How does a small binder get a grip on a surface where helices bearing leucine and isoleucine lie beside loops that mix charged side chains with greasy ones? It has to cover nonpolar groups while finding partners for the charges and backbone atoms it takes out of water. That is the problem posed here to a nanobody by a putative transcriptional regulator from Phaeobacter italicus.

The target sequence is: MHHDNQAEIKDRLVDIKTVCATLARSRASIYRDIERGDFPRPTKLGHSSRWRLSDLNKIIDPDFPMAA

The starting nanobody is: QVQLVESGGGLVQAGASLRLSCAASGSTGGLRVASMGWYRQAPGKQRELVAAINAGDGTTNYADSVKGRFTISRDRAKNMVYLQMNSLKPEDTAVYYCNFPLLNEYTLEDSWGQGTQVTVSS

Structure prediction before any mutation:
Amino acid sequence: MHHDNQAEIKDRLVDIKTVCATLARSRASIYRDIERGDFPRPTKLGHSSRWRLSDLNKIIDPDFPMAA
Amino acid sequence: QVQLVESGGGLVQAGASLRLSCAASGSTGGLRVASMGWYRQAPGKQRELVAAINAGDGTTNYADSVKGRFTISRDRAKNMVYLQMNSLKPEDTAVYYCNFPLLNEYTLEDSWGQGTQVTVSS
């Protein structure tokens, strides 16, 4: 009873497939921007790269005109 | 909540064109729209990306099978996203869904519409 699934959301990490789908960007363009310093570097988790949602949220510019 | 409603599907012959529309309404609840996209699902297959556009800079990404035939666009003033589908083929037959990924620093969620059927006869 003491472990709620909500606690697991606090520092959510996402993989490159999710980043690409979320931002509508190719893998190549993301890694190019990482090299330029224009995109957050990933954390390695085993053999895969992961990004924090908080880091992705900082670079998203909300210009779709919808009520917040 | 964000509500998405797709329209513009139908039954057409191979070689024809259709334009799908996605009307977005409601509230993001403080989440940010990261991109806007179209997915499709044929019977017995997994849902696949068709086209997507980055909400910030407008960069587009297309599935290889539709490059040169389909064009995604948006009308920011009307909260609309469109998919122009030219040179339709029977293999484009599917239910087409609009999708808006939403996030903040804690949450990633998707808004999905109900879908619109596209059927292309040979």

Residues are numbered sequentially along each chain, not by an antibody scheme. All structures and changes in binding are computed, and none is measured in the lab. Each step edits the template, meaning the best design so far.

Which way does binding move for the Leu103Ile variant? It is predicted to stay about the same. Leu103, in the binder's CDR3, rests against target Ile60. Isoleucine keeps that contact and also reaches target Leu53, while binder Asn79 picks up target Met66. This nonpolar patch seems to accept either isomer, and the template keeps its leucine.

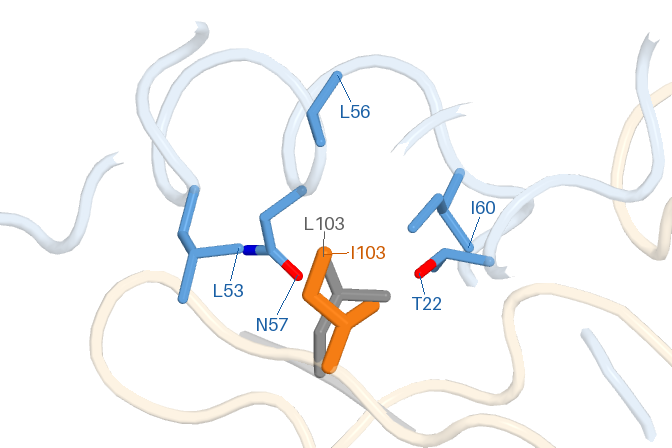
Leu103Ile with target Thr22, Leu53, Leu56, Asn57 and Ile60, showing the old side chain in gray, the new in orange and target residues in blue. Dashes in these pictures mark polar contacts in a single prediction; the description keeps to bonds found in a majority of the models.

If we make Ser35Gln+Pro101Arg+Leu108Asn, do we lose affinity? Yes, predicted affinity falls sharply, and the edits are dropped. In the template, CDR1 Ser35 hydrogen-bonds to the backbone of target Thr22 and lies against Leu23. In CDR3, Pro101 meets target Thr22, while Leu108 covers target Leu53 and makes a backbone hydrogen bond with Arg12. The variant cannot be placed reliably on the target. Polar groups may suit these close contacts poorly, but no single edit can be blamed.

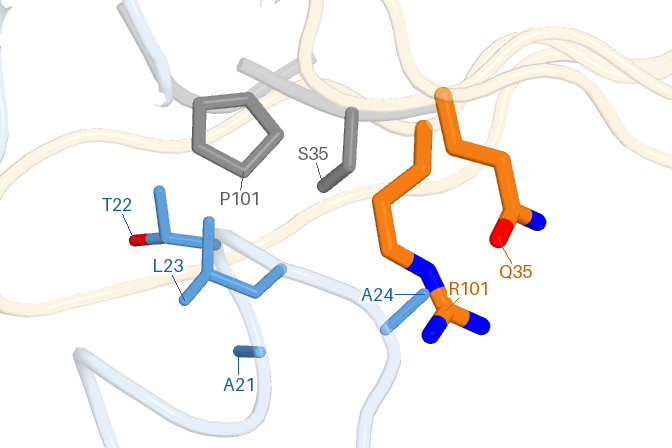
Ser35Gln and Pro101Arg with target Ala21, Thr22, Leu23 and Ala24.

What does Gly29Gln+Leu103Phe+Leu108Tyr do to binding? It impairs modelled binding, so the template stands. CDR1 Gly29 only grazes target Ala68, whereas the two CDR3 leucines sit on target Ile60 and Leu53. Aromatic rings may be too bulky there, though the new contacts are uncertain and losing the glycine could also matter.

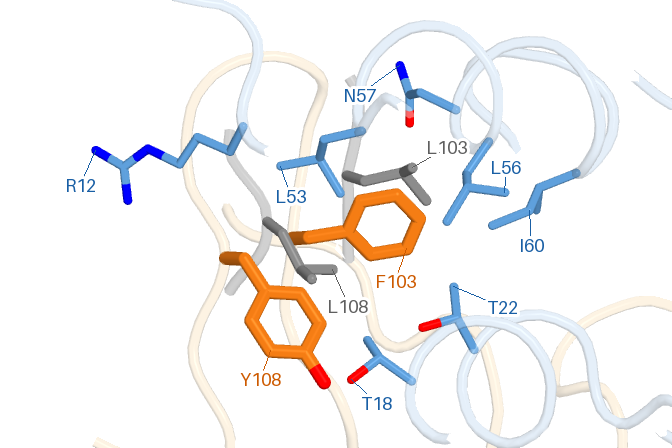
Leu103Phe and Leu108Tyr with target residues including Arg12, Thr22, Leu53 and Ile60.

In which direction does Gly29Ser+Leu31Gly+Ala55Val shift binding? Downward, by prediction, and it is set aside. Binder Gly29 and CDR2 Ala55 merely brush target Ala68 and Asp63 respectively, and CDR1 Leu31 has no consistent partner. With no dependable model of the new complex, the contacts do not explain the loss.

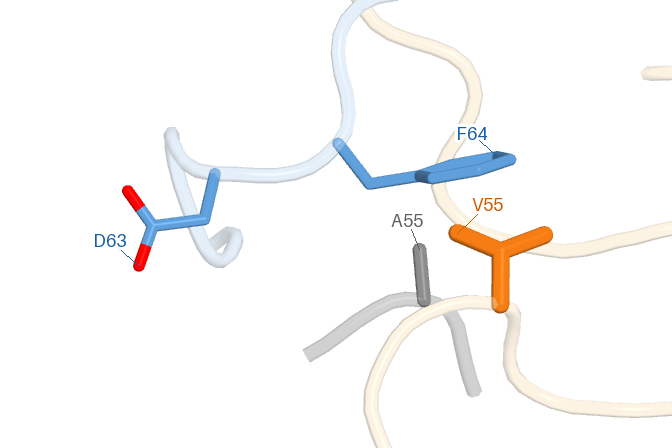
Ala55Val beside target Asp63 and Phe64.

Does Ser35Gly cost affinity? Yes, computed affinity falls, and serine stays. Glycine lacks the hydroxyl that bonds to the backbone of target Thr22 and offers no side chain to Leu23. The variant's position is unresolved, but this lone edit suggests that the small polar side chain does useful work.

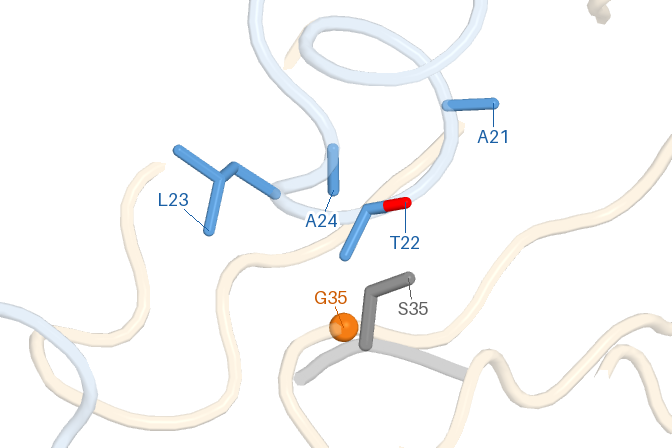
Ser35Gly with the target stretch from Ala21 to Ala24.

How does Asn104Thr affect binding? It weakens predicted binding and is not kept. Asn104 in CDR3 makes only glancing contact with target Leu53 and Asn57, and the variant has no well-defined placement. Threonine branches next to the backbone and might disturb the loop, but the contacts give no explanation.

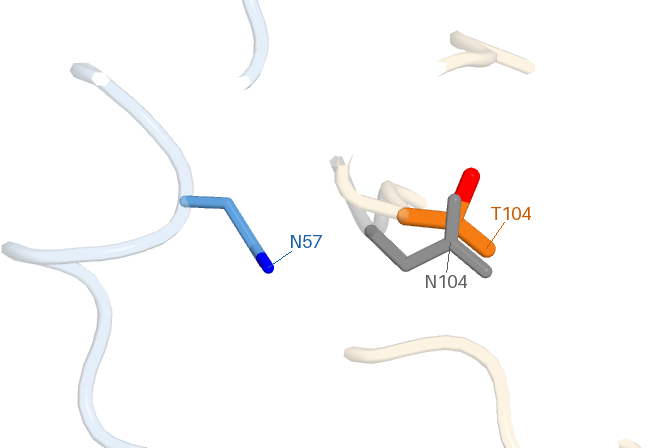
Asn104Thr near target Asn57.

For Ser35Asp, does binding go up or down? It is predicted to deteriorate greatly, so serine again stays. No trustworthy new contacts emerge, but binder Ser35 can donate a hydrogen bond to the backbone of target Thr22, which a charged aspartate side chain cannot. Burying a charge beside target Leu23 could explain why this fares worse than glycine.

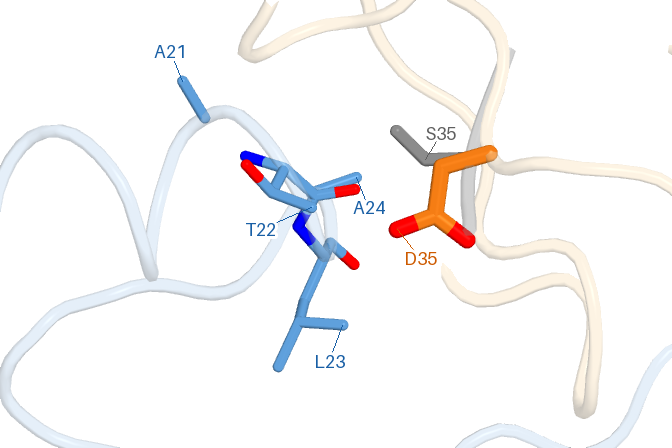
Ser35Asp laid onto the template's pose, with target Ala21, Thr22, Leu23 and Ala24.

If we make Ala34Leu, is affinity lost? Yes, it drops in the model, and alanine is retained. The methyl group of CDR1 Ala34 sits against target Thr22. Leucine may need more room than this spot allows, although the variant docks too uncertainly to show a clash.

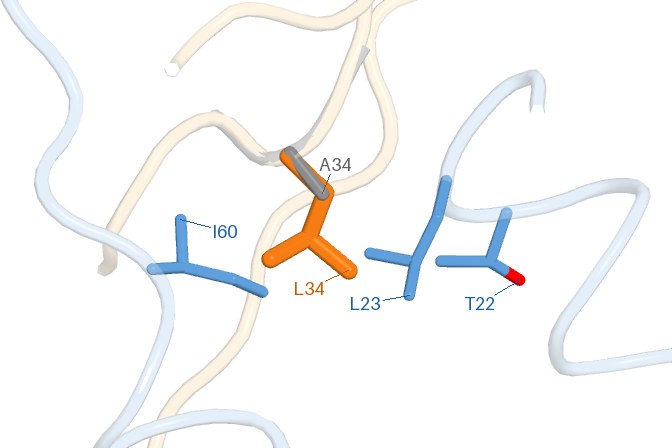
Ala34Leu with target Thr22, Leu23 and Ile60.

What is the effect of Gly29Lys+Ile53Leu+Tyr106Leu? Expected binding is impaired, and the template is unchanged. All three original residues touch the target lightly: Gly29 at target Ala68, CDR2 Ile53 at target Ala24, and CDR3 Tyr106 at target Ile9, Lys10 and Leu53. The variant has no clear binding position, and such faint contacts leave the cause open.

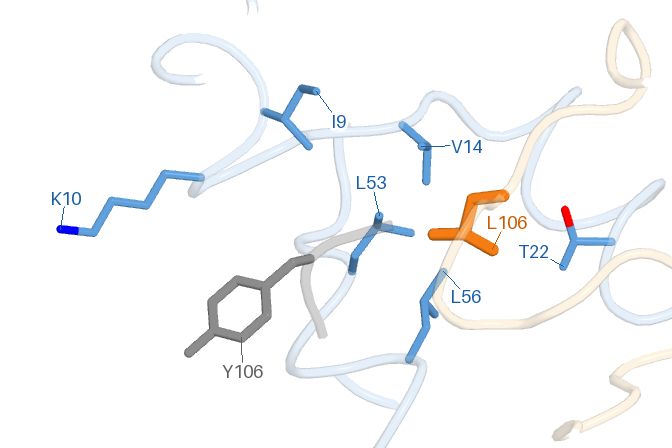
Tyr106Leu laid onto the template's pose, with target residues including Ile9, Lys10 and Leu53.

Where does Ser27Trp+Gly29Trp+Glu105Ile take binding? Downward in the prediction, so none of it is adopted. CDR1 Ser27 hydrogen-bonds to the backbone of target Ala68, which binder Gly29 skims, and CDR3 Glu105 lies against target Ser54. Two large rings might crowd the target's tail, or isoleucine might suit a polar neighbour poorly. The new complex is too ill-defined to tell.

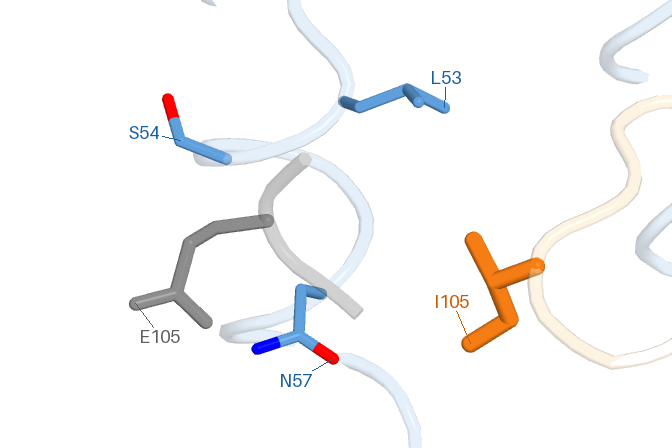
Glu105Ile laid onto the template's pose, with target Leu53, Ser54 and Asn57.

Do we give up affinity with Leu108Phe alone? Yes, predicted affinity declines, and leucine remains. Binder Leu108 fits against target Leu53 and shares a backbone hydrogen bond with Arg12, while the phenylalanine's contacts cannot be assigned. Both side chains are hydrophobic, so size or shape probably makes the difference.

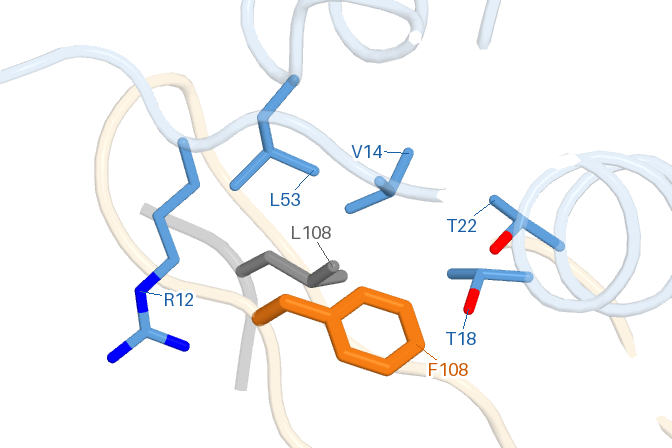
Leu108Phe with target Arg12, Val14, Thr18, Thr22 and Leu53.

What does Gly56Lys do to binding? It enhances predicted binding and enters the template. Gly56 in CDR2 scarcely reaches target Asp61 and Asp63, whereas lysine settles against Asp61. A long, positive side chain plausibly suits this acidic loop, although no salt bridge is seen in this model.

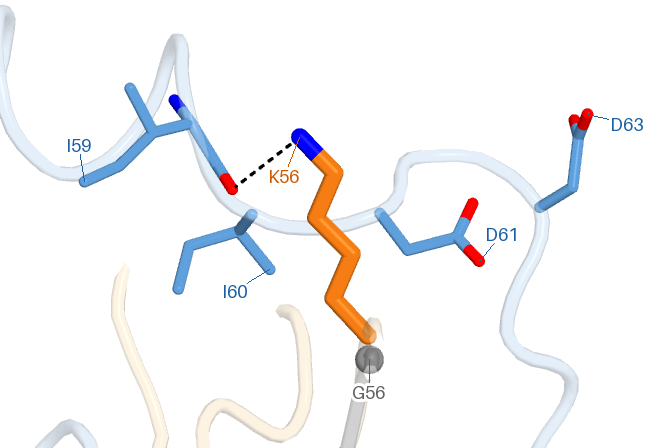
Gly56Lys with target Ile59, Ile60, Asp61 and Asp63.

Which way does Asn54Asp move binding on this template? Steeply downward, as computed, and the edit is left out. CDR2 Asn54 hydrogen-bonds to the backbone of target Leu23. Aspartate has nearly the same shape but trades the amide's hydrogen-bond donor for a negative charge. The variant finds no reliable position, which suggests that nothing compensates for the trade in this setting.

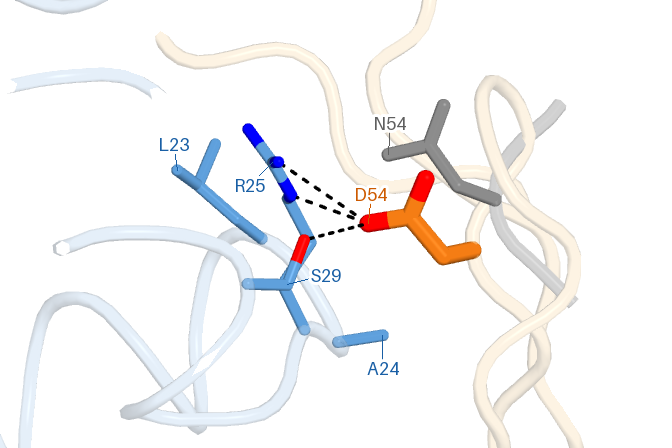
Asn54Asp with target Leu23, Ala24, Arg25 and Ser29.

If we make Leu108Phe with binder Lys56 present, do we lose affinity? Yes, modelled affinity falls a long way, and the template stands. Binder Leu108 now shows only its contact with target Leu53, and the ring again gives no credible complex. A loss on both templates strengthens the inference that leucine's shape fits here.

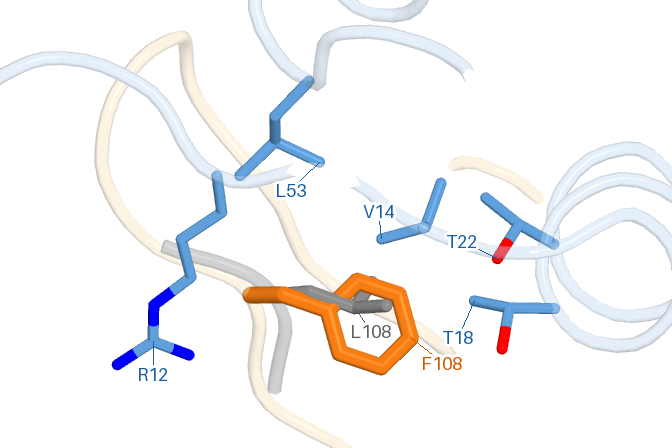
Leu108Phe on the Lys56 template, with target Arg12, Val14, Thr18, Thr22 and Leu53.

How does Met36Ala change binding? It leaves predicted binding essentially unchanged and is not taken up. CDR1 Met36 lies against target Phe64. Alanine has no lasting contact with the target, but binder framework residue Arg74 now meets that ring, perhaps offsetting the loss.

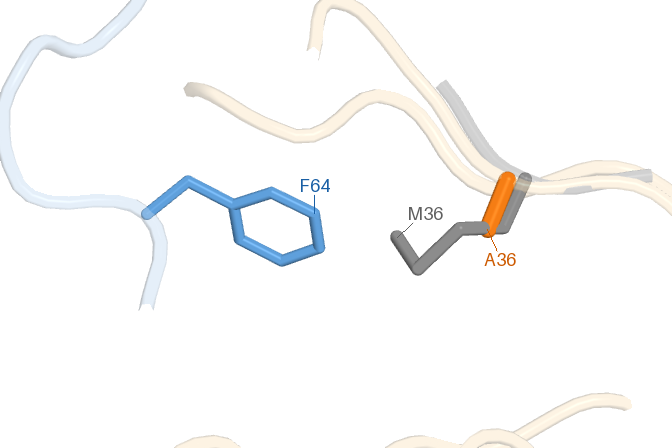
Met36Ala beside target Phe64.

For Thr28Pro+Met36Ala+Pro101Trp, what is the direction of any change? Upward: computed binding improves, and all three edits join the template. In CDR1, Pro28 rests on target Met66, which threonine hardly reached, while Ala36 gives up target Phe64. In CDR3, Trp101 spans target Ala21 and Thr22, where proline met only Thr22. Binder Ser35 also gains a hydrogen bond to the backbone of target Ala21, and binder Leu108 reaches target Thr22. Since Met36Ala alone is about neutral, added packing from the other edits is a likely cause, but their shares cannot be separated.

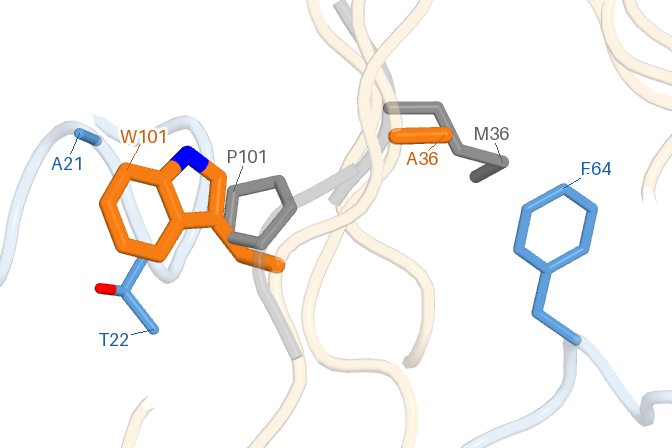
Pro101Trp and Met36Ala with target Ala21, Thr22 and Phe64.

If we make Asn54Asp on this updated template, do we lose affinity? No, the prediction is a large gain, and the edit is kept. In place of asparagine's hydrogen bond to the backbone of target Leu23, aspartate lies against Leu23 and Arg25 and forms a salt bridge with that arginine. Elsewhere, binder Pro28, Val33 and Ile53 gain contacts with target Ala68, Pro65 and Phe64 respectively. Binder Arg32 loses a hydrogen bond to target Asn57, binder Ser35 loses its bond to target Ala21, and binder Ala34 leaves target Thr22. The two templates given Asn54Asp differ only by Thr28Pro+Met36Ala+Pro101Trp, so that group may permit a seating in which the carboxylate finds its partner.

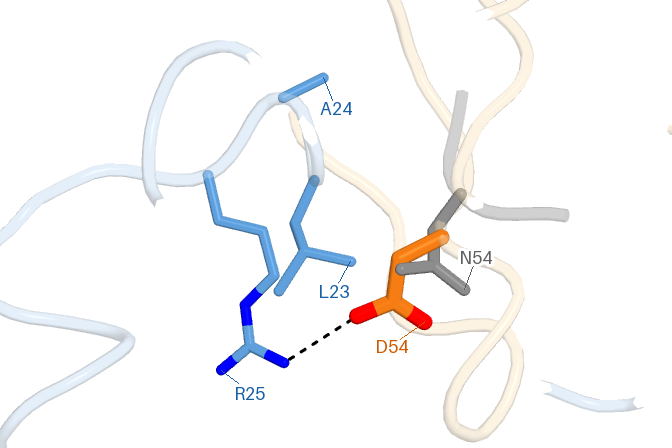
Asn54Asp on the updated template, with target Leu23, Ala24 and Arg25.

The best design overall carries Thr28Pro+Met36Ala+Asn54Asp+Gly56Lys+Pro101Trp. It is predicted to bind far better than the starting nanobody, and its interface is modelled with confidence.

Its sequence is: QVQLVESGGGLVQAGASLRLSCAASGSPGGLRVASAGWYRQAPGKQRELVAAIDAKDGTTNYADSVKGRFTISRDRAKNMVYLQMNSLKPEDTAVYYCNFWLLNEYTLEDSWGQGTQVTVSS

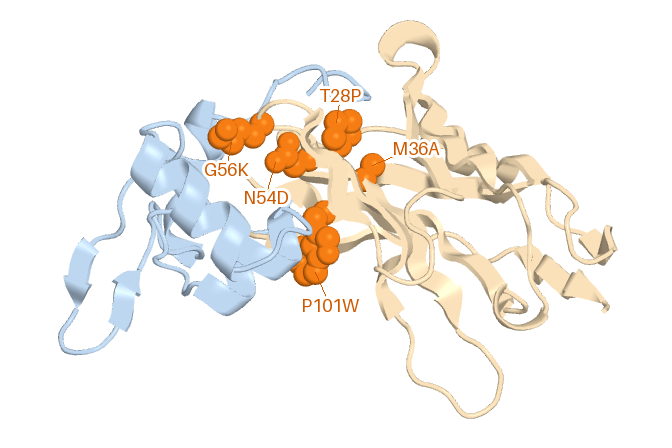
The whole final complex, with the target pale blue, the binder pale orange and side chains that differ from the start as orange spheres.

What, then, does this target want from a binder? The predictions favor complementary charges in CDR2. Binder Asp54 pairs with target Arg25, and binder Lys56, first seen against target Asp61, ends in a salt bridge with target Asp33. Framework Arg76 pairs with target Asp61. The match is imperfect, as binder Lys56 also lies near target Arg25, and binder Asp57 near target Asp33.

They also favor nonpolar cover for the target's tail from Phe64 to Ala68, supplied by binder residues including Pro28, Val33, Ile53 and Phe100. Along the target's helices they favor a small hydrogen-bond donor at binder position 35, leucine or isoleucine at 103 and leucine at 108. Binder Trp101 covers target Ala21 and Thr22, and binder Arg32 bonds to the backbone of target Asn57 and Ile60.

They disfavor glycine or aspartate at binder position 35, leucine at 34, threonine at 104 and an aromatic ring at 108. Aspartate at 54 is favored only in the setting where it reaches target Arg25, so a charge is best judged together with the edits around it.